A nanobody against a RusA family endodeoxyribonuclease

How do you hold on to a surface where oily side chains sit right beside charged ones? Covering nonpolar groups is usually favorable, but taking a charge out of water is costly unless it finds a partner. That is the problem posed by this largely helical site on a RusA family crossover junction endodeoxyribonuclease from Burkholderiaceae. Every structure and binding effect here is inferred by computation, and none has been observed.

Here is the target: MTLTAIRFVVPGQPVAKGRARARLSRTREGRDFIQQYTPADTRAYERSVAFEAKIAMERRTPITGALVLIVHAYFGIPASWPQWKQREARSGLVVPTGRPDWDNIGKICSDAMNKVVYRDDSAIVDACVRKRFSRDPRIEIEVRTLNPLRREEPELLDENMVSET

And here is our starting nanobody, of 116 residues: QVQLQESGGGLVQAGGSLRLSCVASGRKLDDDFMVWFRQAPGKERKFVAAIFDFSRRGAESVKGRFTISRDNAKNTVHLQMNSLKPEDTAVYYCHSFVMEEGEDYWGKGTQVTVSS

Modelled complex:
Amino acid sequence: MTLTAIRFVVPGQPVAKGRARARLSRTREGRDFIQQYTPADTRAYERSVAFEAKIAMERRTPITGALVLIVHAYFGIPASWPQWKQREARSGLVVPTGRPDWDNIGKICSDAMNKVVYRDDSAIVDACVRKRFSRDPRIEIEVRTLNPLRREEPELLDENMVSET
Amino acid sequence: QVQLQESGGGLVQAGGSLRLSCVASGRKLDDDFMVWFRQAPGKERKFVAAIFDFSRRGAESVKGRFTISRDNAKNTVHLQMNSLKPEDTAVYYCHSFVMEEGEDYWGKGTQVTVSS
Repeated sequence: MTLTAIRFVVPGQPVAKGRARARLSRTREGRDFIQQYTPADTRAYERSVAFEAKIAMERRTPITGALVLIVHAYFGIPASWPQWKQREARSGLVVPTGRPDWDNIGKICSDAMNKVVYRDDSAIVDACVRKRFSRDPRIEIEVRTLNPLRREEPELLDENMVSET
Repeated sequence: QVQLQESGGGLVQAGGSLRLSCVASGRKLDDDFMVWFRQAPGKERKFVAAIFDFSRRGAESVKGRFTISRDNAKNTVHLQMNSLKPEDTAVYYCHSFVMEEGEDYWGKGTQVTVSS
């Protein structure tokens, strides 16, 4: 039976996928050229995700088939906040609404796992990225095979489950 | 062609130290996920330690005793083994996983024997 799921944690404050940057550089001969580069902390974080992913995979081969990606990004709670707000951050009533953006967090995670957890992130057909506060900043990542939707699940919903206005 | 060559094995008394080296030819190891495995007679290969970029991980059984490191200038990965125990006796294998390509390479192994 093939591996159907992995779960792992990347410690530290979450970092999002940054855009490639350009800078003017000079050869030893004095000629200018445009150099493209990835910001160092983005590259370092992506590599730490890849490291934790490879450790979690052990010696197993990449997962095949359609995949679900679930990312929980836990950000540190600002110490400058009043105590009531820090408590609400811990309980999830206050959530991070600033940068980095959810999609860039998802992208750095999914890019880092290429050729490690799966061959290509094009296999991810469902994805969820959640941003939360925590006293323990980290990203929690789960990748699993897509379970087929059972036909009966939508038919189990009845009128009592519909939202009221 | 990529070849990994381990060295530094041998016979040592319990409590002693050894330093294993893994040198590569045919590619630079700078961006590889490098792992030491070991295999005792009649057992499966087991993870010992890994290094990638600035991250390191060691198996619980060697925590505090073994340290993995990399010397990119010499294209070499090391395993410093301190406080050796008879249960550390095994053939030690160097393994490279190329993250960008998803390929892997193995060395032929070096014998470590720890006498009581």

Numbering runs sequentially along each chain, with no antibody scheme. The target offers Arg47, Ser48, Ala50, Phe51, Glu52, Lys54 and Ile55 on helix, and Glu58, Arg59, Lys115 and Val116 in loops. Each variant carries edits to the binder and is compared with the parent, the best design so far.

1. We begin with F33Y in CDR1, I51M in CDR2 and F97W in CDR3. Predicted binding by this variant trails the parent's by a long way. In the parent, Phe33 rests against the target's Phe51, Lys54 and Ile55, the binder's Ile51 grazes target Phe51, and Phe97 lies on target Lys54. The variant cannot be placed reliably. Enlarging both aromatics may crowd the interface, but we cannot single out an edit.

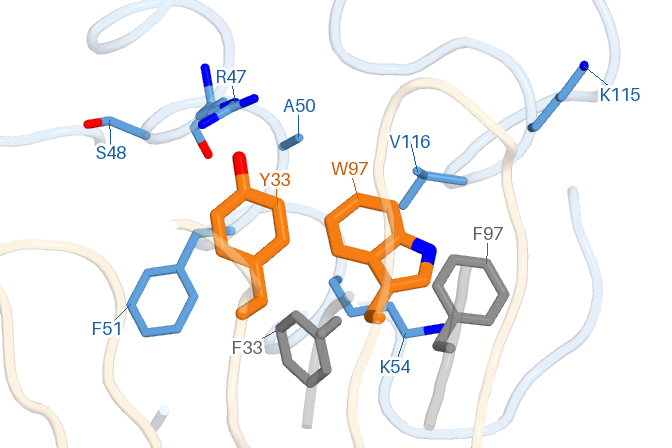
F33Y and F97W near target Phe51 and Lys54, with old side chains gray, new ones orange and target residues blue. Here and below, any dashes link polar atoms that lie close in one sampled model; some don't hold up in repeat predictions, and the text doesn't count them.

2. Once F33L in CDR1 and R57G in CDR2 are made, the modelled interaction is badly undermined, and no dependable pose emerges. The parent's Arg57 lies across target Phe51 and Ile55 and forms a salt bridge with target Glu52. Glycine can do neither job, which is a plausible cause, although the loss of the binder's Phe33 ring may also matter.

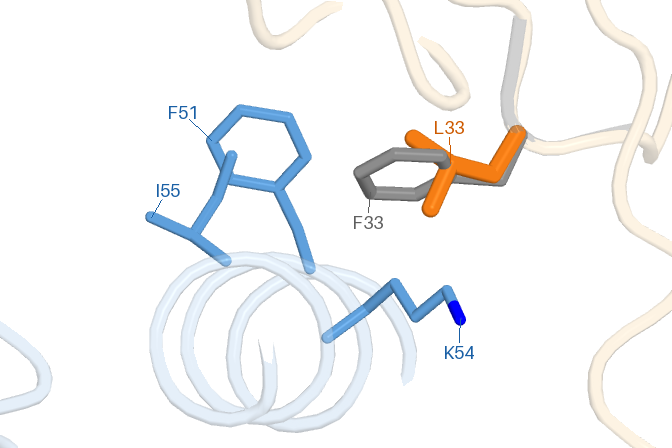
F33L beside target Phe51, Lys54 and Ile55, with the variant laid onto the parent's pose.

3. The binder is now altered by R57Y in CDR2 and E100Q in CDR3. Its predicted grip is greatly loosened, and its position becomes uncertain. Tyrosine has no positive charge to offer target Glu52. The binder's Glu100 hydrogen bonds to target Lys115 through its backbone, which glutamine retains, so I suspect the lost salt bridge more.

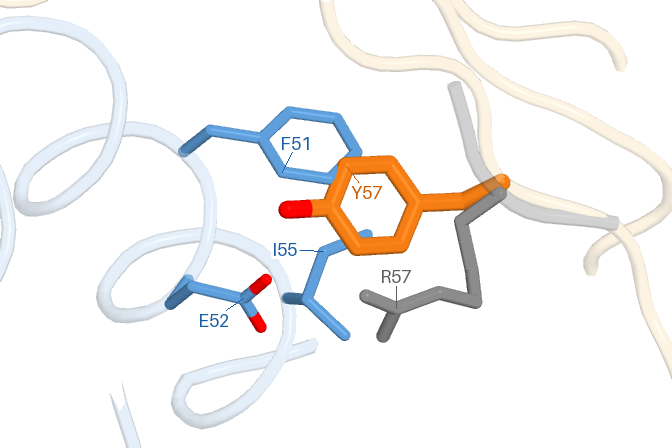
R57Y by target Phe51, Glu52 and Ile55, with the variant overlaid on the parent's pose.

4. After S55T in CDR2 and E100V in CDR3, computed binding is far worse than the parent's. The parent's Ser55 sits against target Phe51, while its Glu100 makes that backbone bond to target Lys115. Both replacements branch close to the backbone and might strain their loops, but without a trustworthy pose that is a guess.

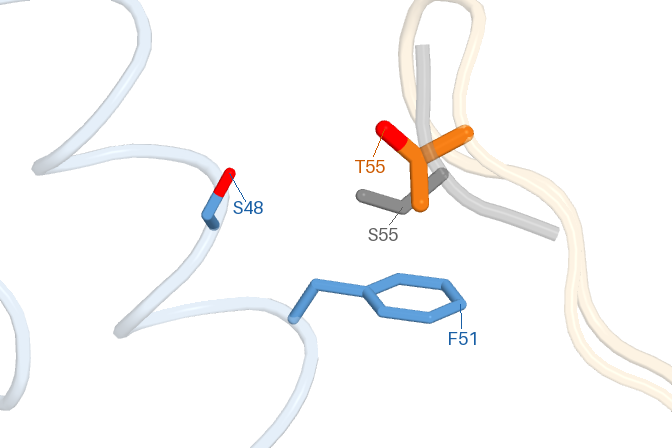
S55T next to target Ser48 and Phe51.

5. Next come F52Y in CDR2, with E101Y and G102Q in CDR3. Predicted binding falls plainly behind the parent's. The binder's Phe52 touches target Arg47 and Phe51, whereas tyrosine keeps only Phe51. The binder's Tyr101 loses a faint contact with target Lys115, while Gln102 gains a hydrogen bond to that lysine's backbone. Binder Met99 trades target Ala50 for Val116, and both the Asp31 salt bridge to target Arg47 and the Glu100 backbone bond disappear. The gains apparently fail to cover the losses.

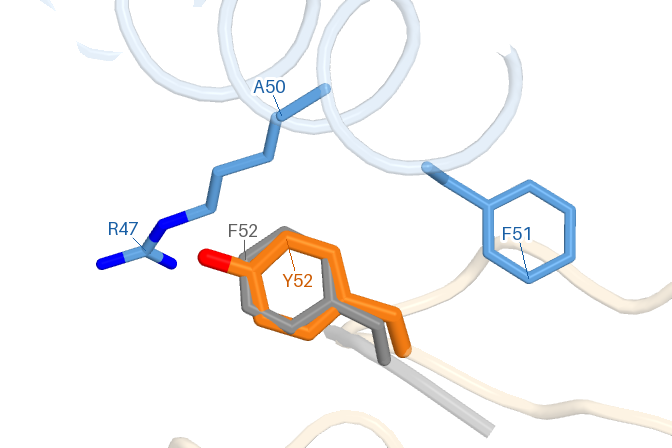
F52Y with target Arg47, Ala50 and Phe51.

6. With F52L alone in CDR2, the predicted interaction is strengthened. Leucine touches target Arg47 and Phe51 just as phenylalanine does. The binder's Asp31 swaps its salt bridge to that arginine for a backbone hydrogen bond, and its Met99 comes off target Lys54. These contacts show no obvious gain, though a smaller nonpolar side chain may fit more comfortably. This variant becomes the parent.

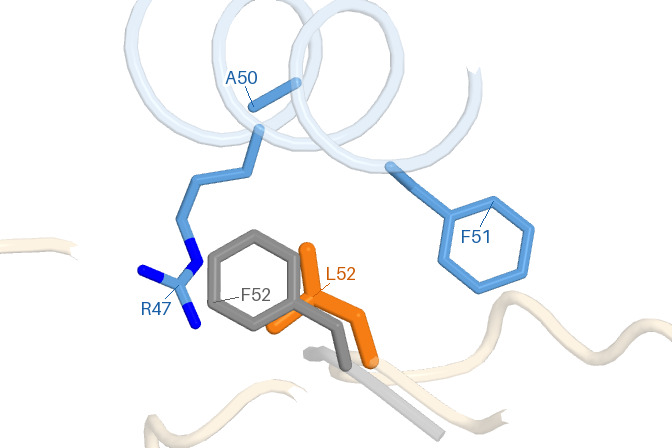
F52L against target Arg47 and Phe51.

7. We alter the binder by A50I and R57K in CDR2 and F97V in CDR3. Its modelled grip slackens sharply, leaving no credible pose. The parent's Ala50 already meets target Phe51, so isoleucine may not have room. Valine offers target Lys54 less surface than the binder's Phe97 does. Lysine preserves the charge facing target Glu52, and its own effect cannot be separated here.

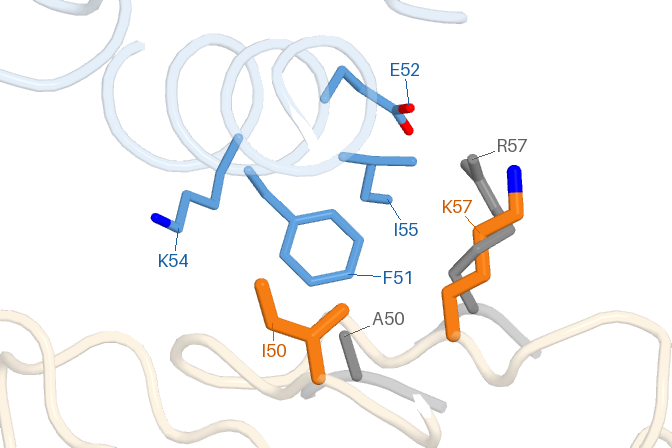
R57K and A50I near target Phe51, Glu52, Lys54 and Ile55.

8. Following R56K and R57G in CDR2 and F97L in CDR3, binding is expected to be much worse than the parent's. The pose shifts. Binder position 56 still only brushes target Phe51, but Gly57 loses the salt bridge to target Glu52 and scarcely reaches Phe51 or Ile55. At binder position 97, contact moves from target Lys54 to Lys115. The binder's Phe33 leaves target Ile55 and picks up Ala50, while its Phe37 and Asp53 stop packing against target Arg59 and Arg47, respectively. Perhaps a long, positive side chain at 57 helps keep the binder in register.

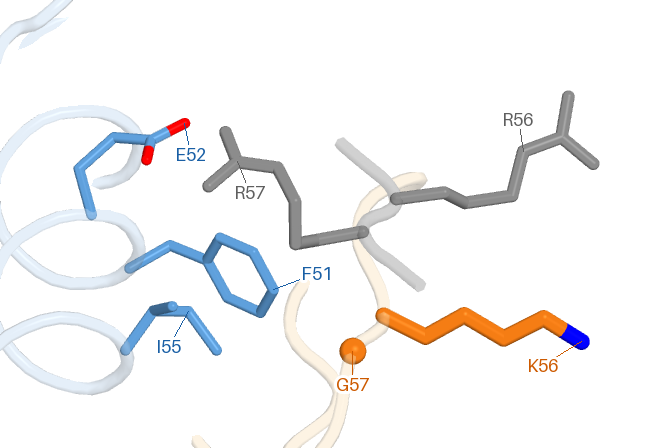
R57G and R56K by target Phe51, Glu52 and Ile55.

9. Now take A50W and R57K, both in CDR2. Predicted binding lags far behind the parent's, with no settled pose. Tryptophan puts a double ring where the binder's alanine meets target Phe51 with just a methyl group. Crowding would fit both substitutions at binder position 50, but each comes with R57K, so neither is isolated.

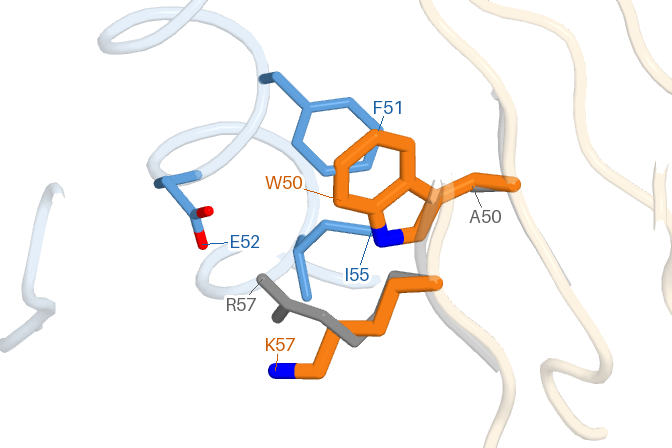
R57K and A50W near target Phe51, Glu52 and Ile55, with the variant superposed on the parent's pose.

10. Once we make D31Y in CDR1, with L52E and D53W in CDR2, the computed interaction is severely weakened and the placement is unclear. All of these positions face target Arg47 in the parent: Asp31 through a backbone bond, Leu52 through packing, and Asp53 through packing and a salt bridge. Tryptophan cannot make that bridge, and glutamate brings charge up to target Phe51. Either could be costly, as could the bulk of tyrosine.

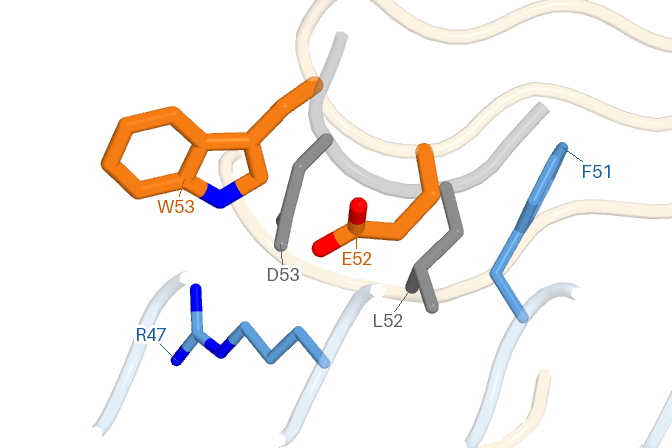
L52E and D53W beside target Arg47 and Phe51.

11. The binder receives E101T and D104N in CDR3. Its predicted grip is tightened. Binder position 101 only skims target Lys115 before and after, position 104 has no consistent target contact in either model, and Glu100 loses its backbone bond. So the contacts do not explain the gain. Removing negative charge might change how the loop sits. Both edits are carried forward into the new parent.

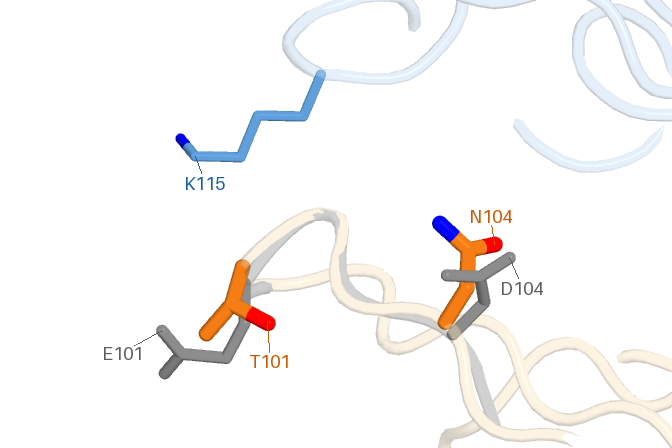
E101T and D104N, shown with target Lys115.

12. After S55L in CDR2 and M99L in CDR3, modelled binding is on par with the parent's. The binder's Leu55 keeps serine's contact with target Phe51 and extends to Ser48. Its Leu99 settles on target Ala50, where methionine makes only glancing contacts in the area. Meanwhile, framework Phe47 loses touch with target Ile55. These changes may cancel, and the parent stays.

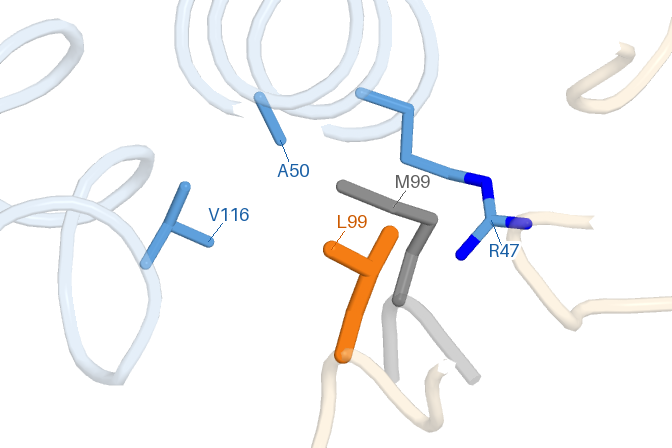
M99L near target Arg47, Ala50 and Val116.

13. Here we have I51F and R57K in CDR2 and G102D in CDR3. Predicted binding falls far short of the parent's, and no reliable pose is found. The parent's Ile51 and Gly102 hardly touch target Phe51 and Lys115, respectively. A larger side chain at the first, or lost flexibility at the second, could distort the binder itself. Once again, the lysine's contribution is unknown.

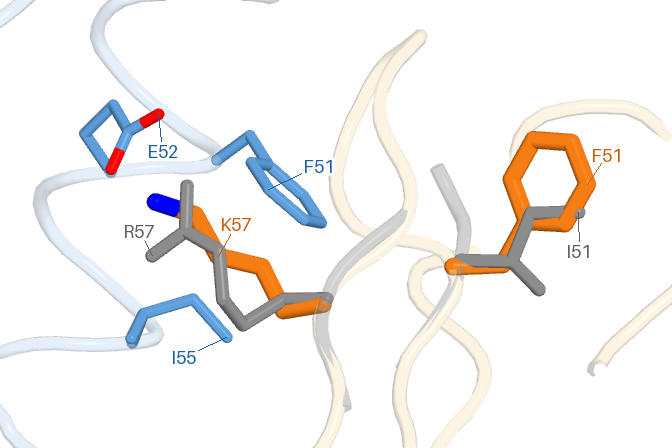
R57K and I51F near target Phe51, Glu52 and Ile55, with the variant set onto the parent's pose.

14. With F33I in CDR1, and S55L and R57K in CDR2, the modelled interaction is strengthened. The binder's Ile33 holds target Phe51 and Lys54 but gives up Ile55, and its Leu55 adds target Ser48 to the Phe51 contact. Lys57 keeps arginine's packing and its salt bridge to target Glu52, suggesting that the earlier R57K variants suffer from their other edits. Binder Asp31 returns from a backbone bond to a salt bridge with target Arg47, while Asp53 packs less against it. The binder's Phe37 and Ala50 gain contact with target Glu58 and Phe51, respectively. The fit may be better overall, but no single edit earns the credit. All three enter the new parent.

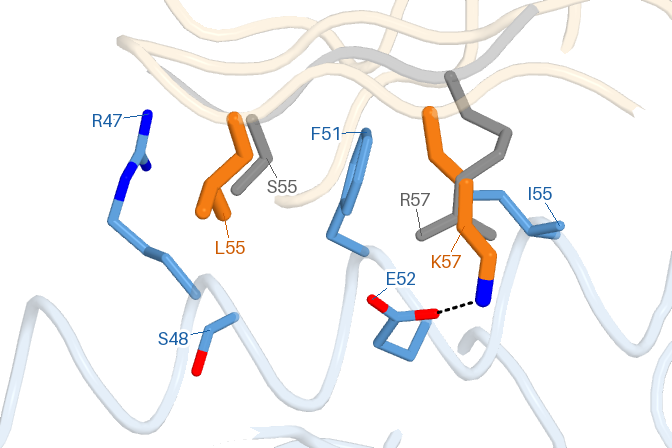
R57K and S55L with target Ser48, Phe51, Glu52 and Ile55.

15. The binder is altered by D31A in CDR1. Its predicted grip stays much as it is. The salt bridge to target Arg47 gives way to a backbone hydrogen bond. That bridge appears dispensable, perhaps because the binder's Asp53 still pairs with the arginine. We keep the parent.

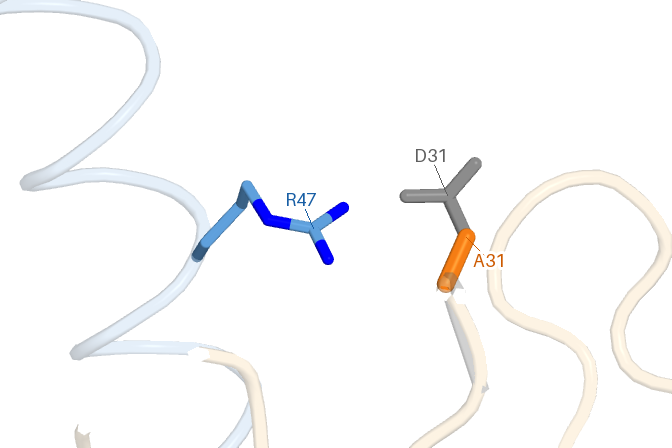
D31A at target Arg47, with the old binder laid onto the new pose.

16. After L52V in CDR2, expected binding is level with the parent's. Valine retains target Phe51 but no longer reaches Arg47. Binder Asp31 again trades its salt bridge for a backbone bond, and Ile33 gains target Ala50. A modest nonpolar side chain against the target's ring seems sufficient. The parent is retained.

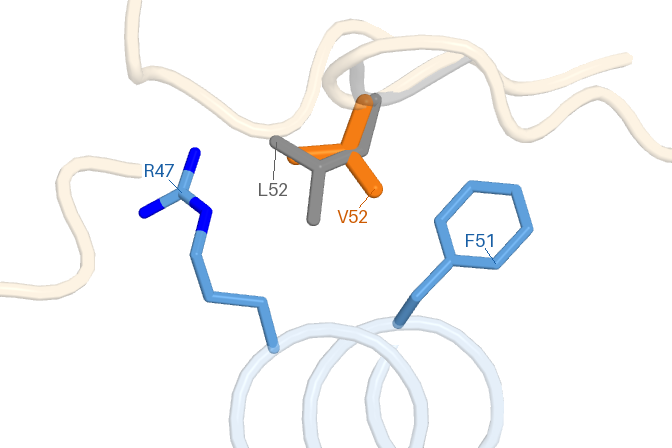
L52V next to target Arg47 and Phe51.

17. Consider F97H in CDR3. Predicted binding by this variant resembles the parent's. Histidine lies against target Lys54 and Val116, as phenylalanine does, suggesting that a more polar ring can supply the same flat surface. The edit is not carried forward.

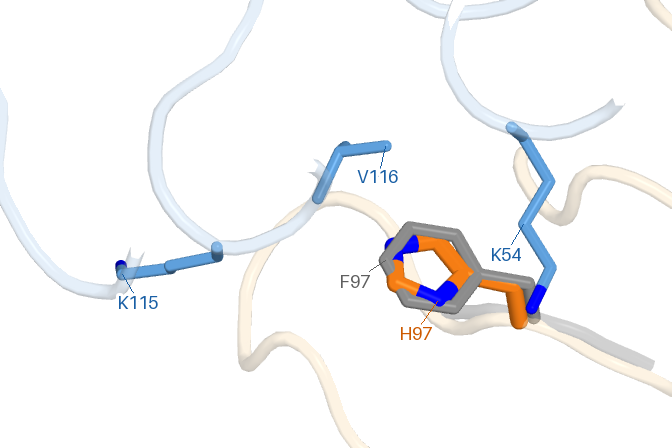
F97H among target Lys54, Lys115 and Val116.

The best design is therefore variant 14, carrying F33I, F52L, S55L, R57K, E101T and D104N. It is predicted to bind far better than the starting nanobody, with a confidently modelled interface.

Its sequence is: QVQLQESGGGLVQAGGSLRLSCVASGRKLDDDIMVWFRQAPGKERKFVAAILDFLRKGAESVKGRFTISRDNAKNTVHLQMNSLKPEDTAVYYCHSFVMETGENYWGKGTQVTVSS

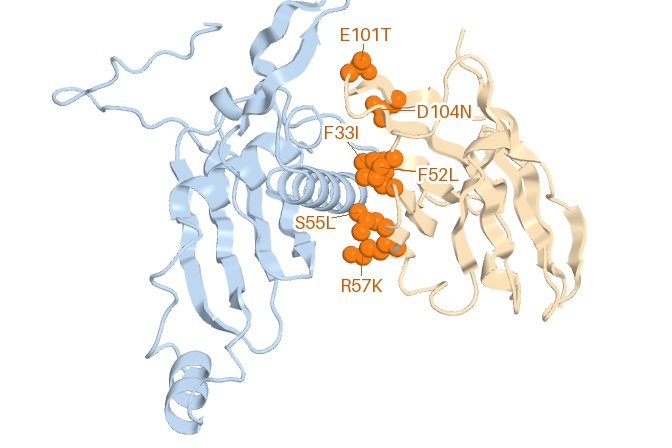
The final complex, with the target pale blue, the binder pale orange and side chains that differ from the start as orange spheres.

So what does this target want? The predictions favor a close nonpolar cover over its Phe51, supplied by the binder's Ile33, Ala50, Leu52, Leu55 and Lys57. At binder position 52, leucine is preferred to phenylalanine, and valine serves about as well. At 57, they favor lysine or arginine, whose long chain can cross target Phe51 and Ile55 and deliver a positive charge to Glu52. Binder Asp53 pairs with target Arg47, while the charge at binder position 31 looks optional. At 97, a phenylalanine or histidine ring suits target Lys54 and Val116.

Around that center, the framework contributes Phe47 against target Ile55, and Phe37, Arg45 and Trp106 against target Arg59, although Arg45 brings a like charge close. In the final model, the binder's His95 and Asn104 also hydrogen bond to target Lys54, and its Glu100 backbone again reaches target Lys115. Neutral residues at binder positions 101 and 104 are favored as a pair.

The predictions argue against added bulk at binder positions 50 and 51, charge at 52, and loss of the charged side chains at 53 and 57. Those warnings all come from combined edits, so hold them loosely. What the models favor overall is compact packing around the target's Phe51, with charged partners at its edges.